# Swapping residues in a helical binder for dCTP deaminase

## The site and the starting design

The target was an archaeal dCTP deaminase, an enzyme that removes an amino group from the nucleotide dCTP. The chosen site poses a mixed chemical problem. Much of it is basic, with R10, K16, R52, K80, K153, R155 and K160 spread across a helix and several loops, while E14 and E19 add isolated negative charge. Between the charges lie small greasy patches at I15 and L85, and a loop from Y152 to G158 that exposes backbone and offers little to grip. A binder must answer the positive charge, cover the greasy spots and still fit closely against that loop.

The starting design was an 87-residue minibinder that met the site with two of its helices, the first and the third. Both the structures and the binding outcomes below are computed, the outcomes being judged from how the modelled interfaces score; nothing was measured.

Target sequence: MILGSSELRRLISEIKLVENYNADYIEGAGIDVRVGKIFHLKSGAKLTTSERVLPEVEELQDSRFVLKPEHYVLIQTMEKVNMPLDLCARMLPRSTVQRSGVYQFHAFIDPGYSGQLTFGMKNLGNHEFEFEKGTKIAQLIFEEVKGEAKGYKGRYQGGKVT

Starting binder sequence: VSPARALRLMDTLLDNYAAARKERAKDSKDKGAAFAAHRREVAKEAEFRRRMRGSKLSGRELIDRIFAFRDEIDAEADRFEERLRRQ

Predicted structure:
Amino acid sequence: MILGSSELRRLISEIKLVENYNADYIEGAGIDVRVGKIFHLKSGAKLTTSERVLPEVEELQDSRFVLKPEHYVLIQTMEKVNMPLDLCARMLPRSTVQRSGVYQFHAFIDPGYSGQLTFGMKNLGNHEFEFEKGTKIAQLIFEEVKGEAKGYKGRYQGGKVT
Amino acid sequence: VSPARALRLMDTLLDNYAAARKERAKDSKDKGAAFAAHRREVAKEAEFRRRMRGSKLSGRELIDRIFAFRDEIDAEADRFEERLRRQ
Repeated sequence: MILGSSELRRLISEIKLVENYNADYIEGAGIDVRVGKIFHLKSGAKLTTSERVLPEVEELQDSRFVLKPEHYVLIQTMEKVNMPLDLCARMLPRSTVQRSGVYQFHAFIDPGYSGQLTFGMKNLGNHEFEFEKGTKIAQLIFEEVKGEAKGYKGRYQGGKVT
Repeated sequence: VSPARALRLMDTLLDNYAAARKERAKDSKDKGAAFAAHRREVAKEAEFRRRMRGSKLSGRELIDRIFAFRDEIDAEADRFEERLRRQ
């Protein structure tokens, strides 16, 4: 079951389900999240059965950014999540971003994960997309996991981008 | 939130931080330094767990202390990564 706004507010209060959020952005069944940090990829990467080489990244310091056609950035949210073992979450793009020709790449947000959220954006359109830090960029939805899940054990705990 | 629930959240949170730090140490350019840092943080986390379990704090007080400690873990991780970049 997807969590409604009253349950979201309760869990935020009780266990800090979401931190550094804007309370006005809690909607009927989710919360909108904002652009925190923006990163370029600065190297190749490798992923095999025995090897993992993560790409180098460079954080953009300016508050405004123009995403040109065919370019890609990583976005880290302003918000942090603190996922209990009985919840998972997903992000969906804000519709204005979709309608601007920009695609967002979202991963599953595991039970037990704690930290900011990172996703990719690529401009698939033929025109520039300008945005800035602090802008609502995606919607975060929380769902109950039936049965207690095994907790997150991955390397990105704490919001690590790579 | 009950004290018992807060302590379970603490255990999940700290277990996940320890596991993540260990995974990152395996990929570090200086594995010796990374595993040494990991062992130091594990010791701090074990002491923190003992203090919280031995306390008479409310669930809300425990939550506040737990997330303050989490912020210290994140700050130390950032300092360690910065030291590695400067090498």

Each step below made one swap in the reference, meaning the best design so far.

## F67Q

The first swap replaced F67, on the binder's third helix, with glutamine. The phenylalanine had lain against target K16 and N82. F67Q vs. the reference: weaker, by prediction. The starting design remained the reference. Q67 still rested on K16 and gained a hydrogen bond to target E19, but its contact with N82 was gone. The likely reason is that a polar side chain could not replace the broad aromatic surface.

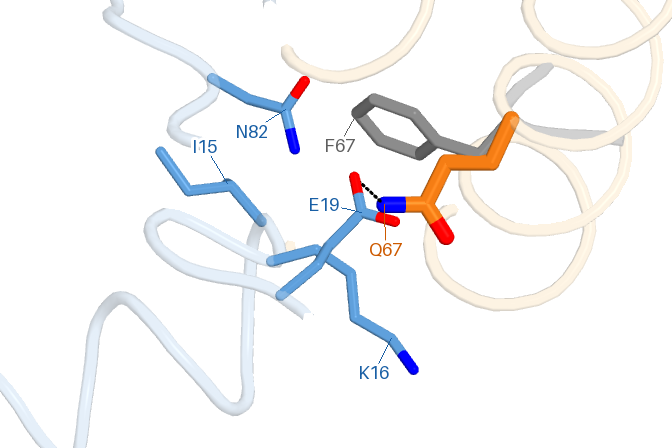
Close-up of F67Q with target residues I15, K16, E19 and N82; the old side chain is gray, the new one orange and the target blue. Dashes in these pictures mark polar contacts in a single prediction; only those that persist from model to model count as bonds in the text.

## D27E

D27 sits on the first helix, where it formed salt bridges with target R52 and R155. The swap to glutamate kept the charge and lengthened the side chain. The D27E variant of the binder was predicted to gain affinity, and E27 was carried forward into the reference. Both salt bridges remained. Elsewhere, binder R24 picked up a hydrogen bond to the backbone of R155, while N16 lost its contacts with Y152 and Q157. The longer acid may simply suit the two arginines better, though the contacts at this position look the same before and after.

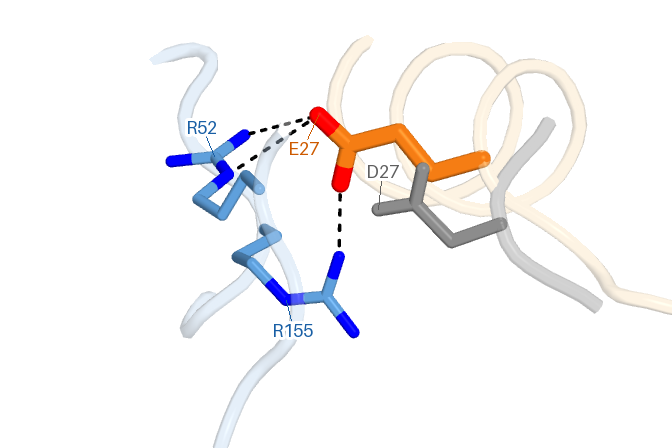
Close-up of D27E with target residues R52 and R155.

## L13E

L13, on the first helix, made only light contact with target S114 and Q157. Here it became glutamate. With L13E tried, binding to the target dropped, per model, and L13 was kept. E13 did form a hydrogen bond to S114, but binder R24 lost its hydrogen bond to the backbone of T162. A probable cause is the cost of placing a charge where a greasy side chain had been, which one new hydrogen bond did not repay.

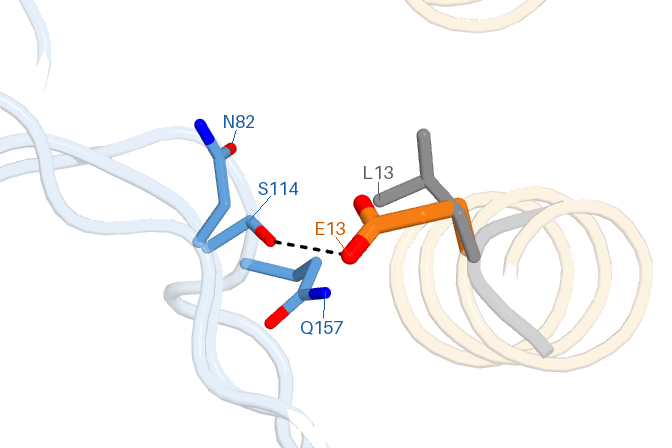
Close-up of L13E with target residues N82, S114 and Q157.

## L13M

The same leucine was next swapped for methionine, which is also greasy but more flexible. Computationally, the binder carrying L13M bound unfavorably compared with the reference, so L13 stayed again. M13 lightly touched N82 as well as S114 and Q157, and binder N16 and A20 gained contacts with the loop. These contacts do not explain the loss. Leucine's more compact shape may fit better here, but that is only a guess.

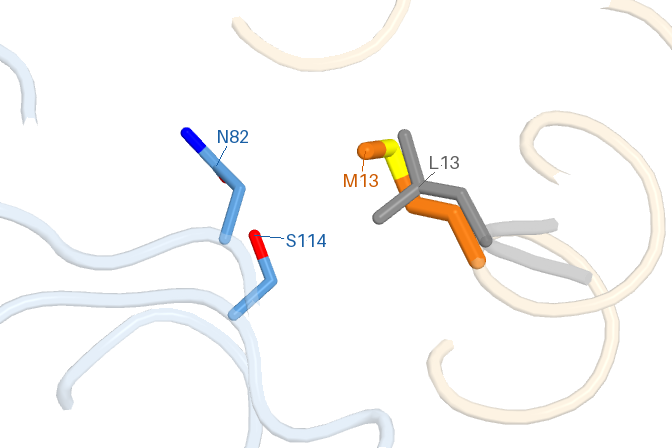
Close-up of L13M with target residues N82 and S114.

## Y17R

Y17 lies on the first helix, its ring against target Q157 and G158. The swap to arginine traded that ring for a long, positively charged chain. Y17R vs. the reference: much weaker, by prediction. Y17 was retained. R17 still lay against Q157 and formed a hydrogen bond to the backbone of S114, but contact with G158 disappeared. The new hydrogen bond apparently did not make up for the lost aromatic surface, and extra positive charge is a doubtful addition to a site this basic.

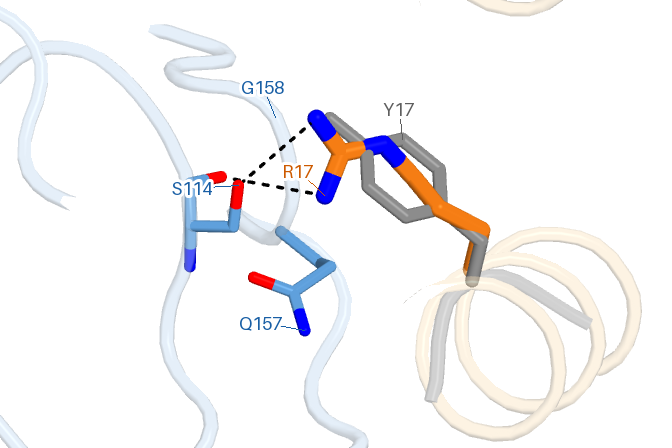
Close-up of Y17R with target residues S114, Q157 and G158.

## A20G

A20, one helical turn beyond N16, rested on target Q157. Swapping it for glycine removed its only side-chain carbon. The A20G variant was predicted to gain affinity, and G20 joined E27 in the reference. Glycine itself only grazed K153, G154 and R155. Nearby, N16 gained a hydrogen bond to K153 and E27 came to lie against R52. The plausible reading is that less bulk let the helix sit more comfortably against the loop.

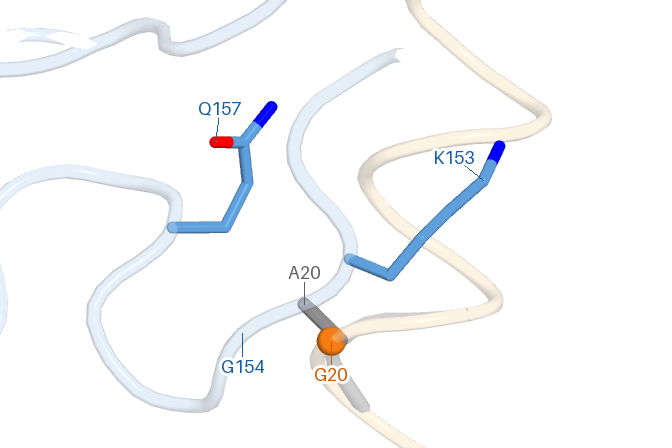
Close-up of A20G with target residues K153, G154 and Q157.

## G20Q

The next swap went the other way in size, putting glutamine in place of G20, which had only light contact with K153, G154 and R155. With G20Q tried, binding to the target dropped sharply, per model, and G20 was kept. On paper the glutamine did well: it lay against R155 and Q157 and made a hydrogen bond to the backbone of Q157. Yet N16 lost its hydrogen bond to K153, and E27 no longer lay against R52. The long side chain probably crowded a spot with little room.

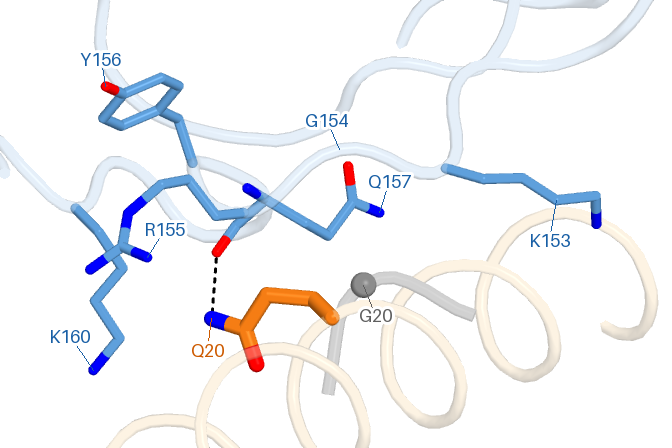
Close-up of G20Q with target residues K153, G154, R155, Y156, Q157 and K160.

## L9V

L9, near the start of the first helix, covered target I15. Valine is greasy too, but one carbon shorter. Computationally, the binder carrying L9V bound comparably to the reference, and L9 was kept because there was no improvement. V9 still covered I15, and binder R5 and V1 added contacts with I15 and E14, while N16 lost its hydrogen bond to K153. The greasy contact with I15 survived the trimming, which probably accounts for the small effect.

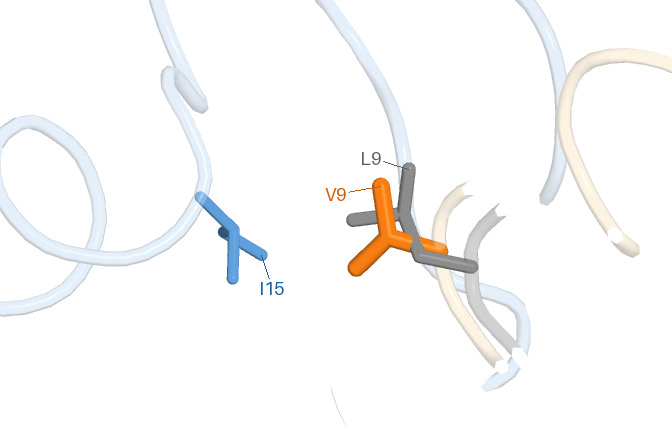
Close-up of L9V with target residue I15.

## E81R

E81, towards the far end of the third helix, lightly touched target K160. The swap to arginine reversed its charge. E81R vs. the reference: weaker, by prediction. E81 stayed in place. R81 brushed K160 and T162, and binder R24 lost its hydrogen bond to the backbone of T162. Placing a positive charge beside a lysine, where a negative one had been, is the likely fault.

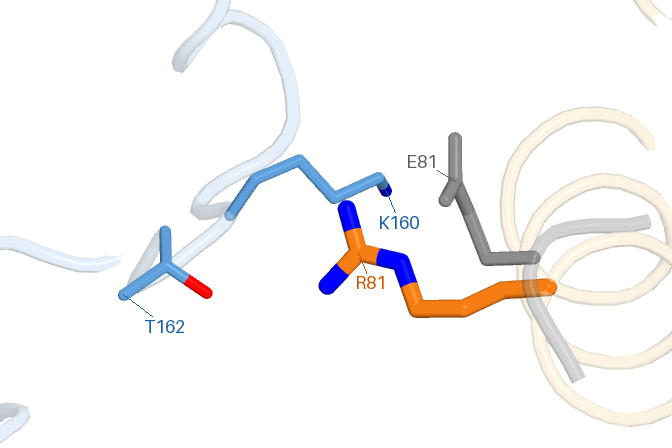
Close-up of E81R with target residues K160 and T162.

## D74G

D74, also on the third helix, sat close to target K80 and G158 without gripping either. Glycine removed its side chain and charge together. The D74G variant was predicted to lose affinity, and D74 was retained. G74 had no steady contact with the target. Binder E81 did gain a salt bridge with K160, but R24 gave up its hydrogen bond to the backbone of T162. Losing a negative charge near K80 is a reasonable explanation.

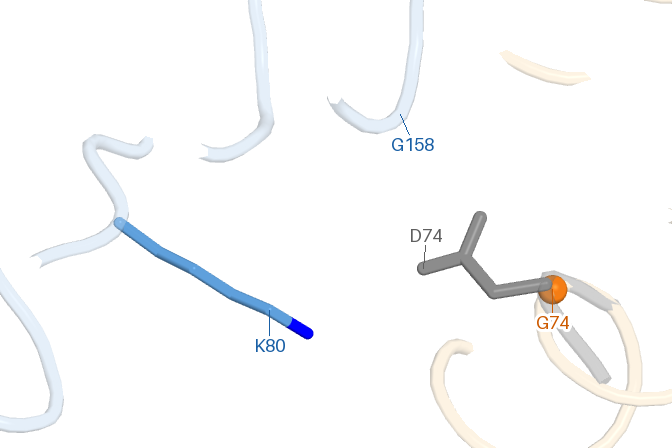
Close-up of D74G with target residues K80 and G158.

## T12I

T12 on the first helix lay against target L85. Isoleucine offered a larger, fully greasy side chain at the same place. With T12I tried, binding to the target dropped, per model, so T12 stayed. I12 rested on L85 just as threonine had, and no other contact changed. Nothing in the contacts explains the loss.

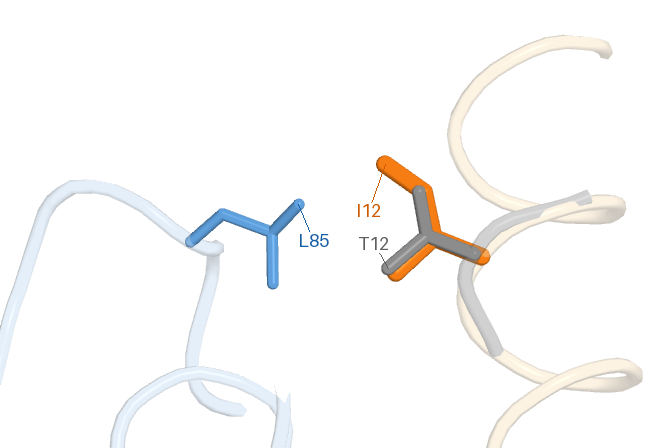
Close-up of T12I with target residue L85.

## Y17E

Y17 was tested again, this time as glutamate, with the tyrosine still lying against Q157 and G158. Computationally, the binder carrying Y17E bound very unfavorably compared with the reference, and Y17 was kept. E17 touched Q157 but not G158. Despite the many basic residues across the site, it found no salt bridge. As with arginine, the swap removed the ring and put a charge in its place, and that combination is the likely problem.

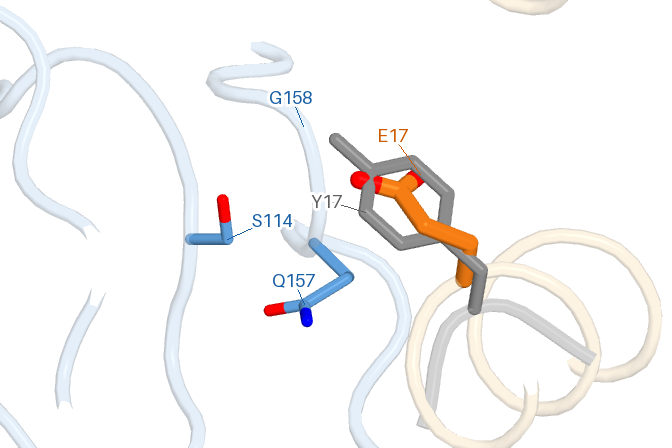
Close-up of Y17E with target residues S114, Q157 and G158.

## F67E

F67 also came up a second time, now as glutamate; the phenylalanine still covered K16 and N82. F67E vs. the reference: much weaker, by prediction. F67 remained. E67 formed a salt bridge with K16 but lost N82 and came close to E19, which carries the same charge. Repulsion from E19, on top of the missing aromatic surface, would fit a larger loss than glutamine caused.

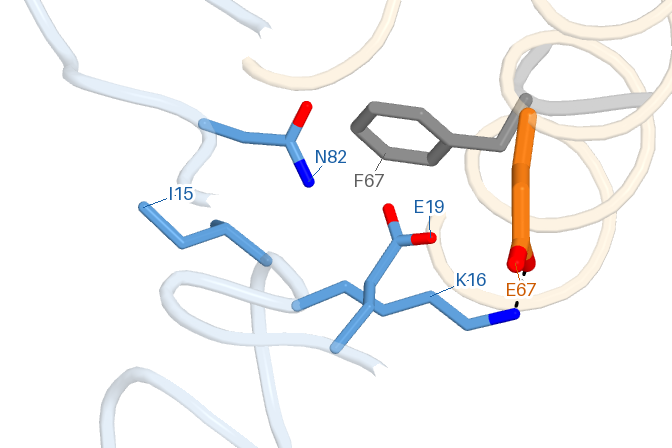
Close-up of F67E with target residues I15, K16, E19 and N82.

## T12Y

At T12, still resting on L85, the next swap brought in tyrosine, a much bigger aromatic residue. The T12Y variant was predicted to keep its affinity, without improving on the reference, so T12 stayed. Y12 covered P84 as well as L85, and binder R70 gained a hydrogen bond to S114. The site evidently tolerated the bulk, but the contacts do not show why the added surface brought no benefit.

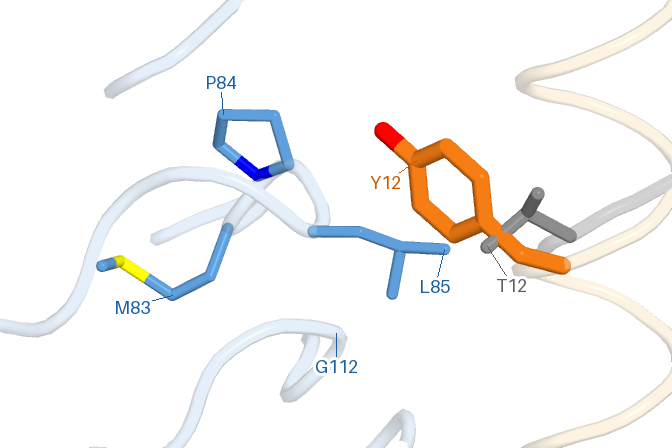
Close-up of T12Y with target residues M83, P84, L85 and G112.

## N16G

N16, on the first helix, made hydrogen bonds to the backbone of target G112 and to K153. Glycine would give up both. With N16G tried, binding to the target rose, per model, and G16 was carried forward with E27 and G20. G16 only grazed Y152 and Q157. On the third helix, D74 gained a salt bridge with K80 while D64 lost one with K16. The contact list alone would not have suggested this gain; perhaps a smaller residue eased the fit against the loop, as at position 20.

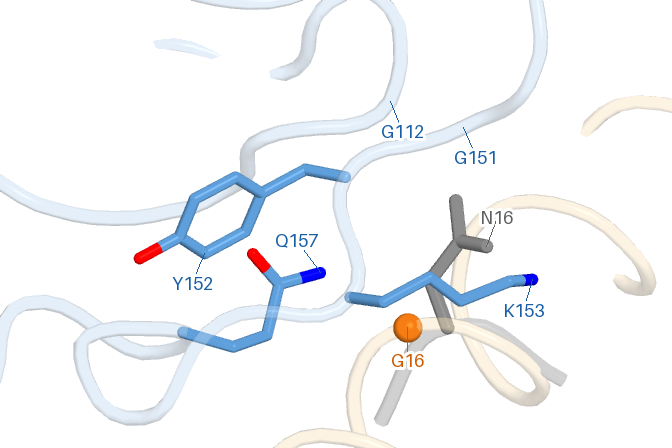
Close-up of N16G with target residues G112, G151, Y152, K153 and Q157.

## Y17T

Y17, in its usual place against Q157 and G158, was swapped for threonine, which is small and uncharged. Computationally, the binder carrying Y17T bound unfavorably compared with the reference, and Y17 was kept. T17 barely reached Q157, and the salt bridge between binder E23 and target R52 was lost. The loss was smaller than with arginine or glutamate, which suggests that the missing ring is costly by itself and that a charge makes matters worse.

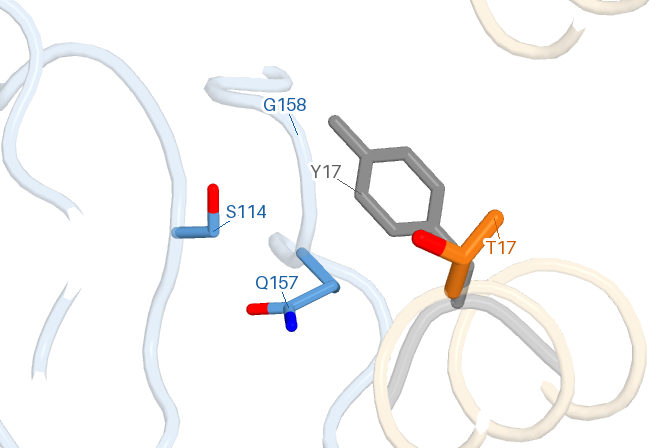
Close-up of Y17T with target residues S114, Q157 and G158.

## G20Y

G20, which still only skimmed K153, G154 and R155, was swapped for tyrosine. G20Y vs. the reference: much weaker, by prediction. G20 stayed. Y20 lay against R155 and K160, but binder R24 lost its own contacts with R155. As with glutamine, more contact at this position came with a much poorer prediction, which again points to crowding.

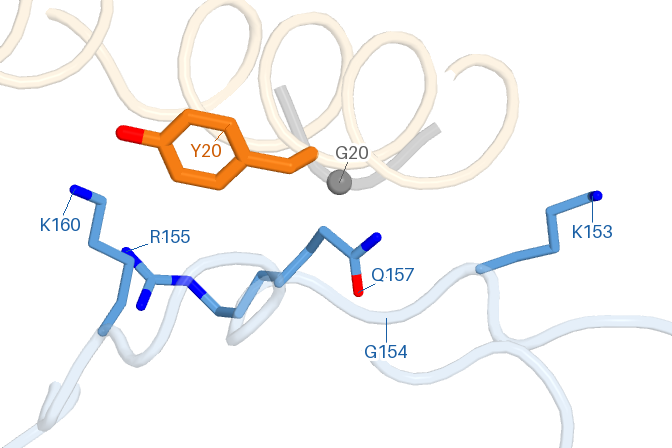
Close-up of G20Y with target residues K153, G154, R155, Q157 and K160.

## The final design

The overall best was the starting design with D27E + A20G + N16G. It was predicted to bind far more strongly than the start, and its interface was modelled with confidence.

Final binder sequence: VSPARALRLMDTLLDGYAAGRKERAKESKDKGAAFAAHRREVAKEAEFRRRMRGSKLSGRELIDRIFAFRDEIDAEADRFEERLRRQ

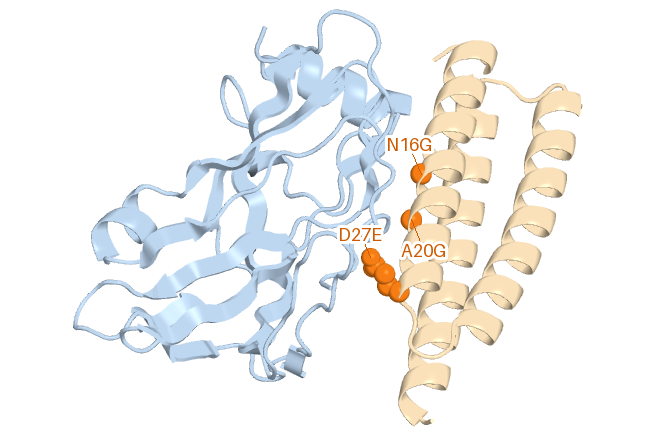
The whole final complex, with the target pale blue, the binder pale orange and the side chains that differ from the start as orange spheres.

## What this target wants from a binder

The predictions favor a first helix that lies close to the loop from Y152 to G158. Position 20 should be very small: glycine was preferred to alanine, and both glutamine and tyrosine did badly there despite making more contacts. Position 16 also did better as glycine than as asparagine, although no other residue was tried. Between them, position 17 needs its aromatic ring over Q157 and G158. Threonine was a poor substitute, and arginine and glutamate were poorer still.

On the third helix, position 67 wants an aromatic side chain over K16 and N82. Glutamine weakened the prediction, and glutamate, close to E19, weakened it more.

Acidic residues suit the basic parts of the site. Glutamate was preferred to aspartate at position 27, facing R52 and R155. Negative charge also appears useful at position 74 near K80 and at position 81 near K160, though each rests on a single swap. The salt bridges from binder E23 to R52 and from R70 to E19 persist in the final model, but neither residue was itself tested.

The greasy positions are less clear-cut. Position 9 needs a greasy side chain over I15 and accepted leucine or valine equally. Position 13 favored leucine over methionine and glutamate. At position 12, threonine and tyrosine were equivalent and isoleucine was worse, for no visible reason.

The things to avoid are bulk at position 20, charge at position 17, acid at position 67 and positive charge beside K160. A broader caution is that added contacts were a poor guide here: several swaps gained a hydrogen bond or a salt bridge and were still predicted to bind less well.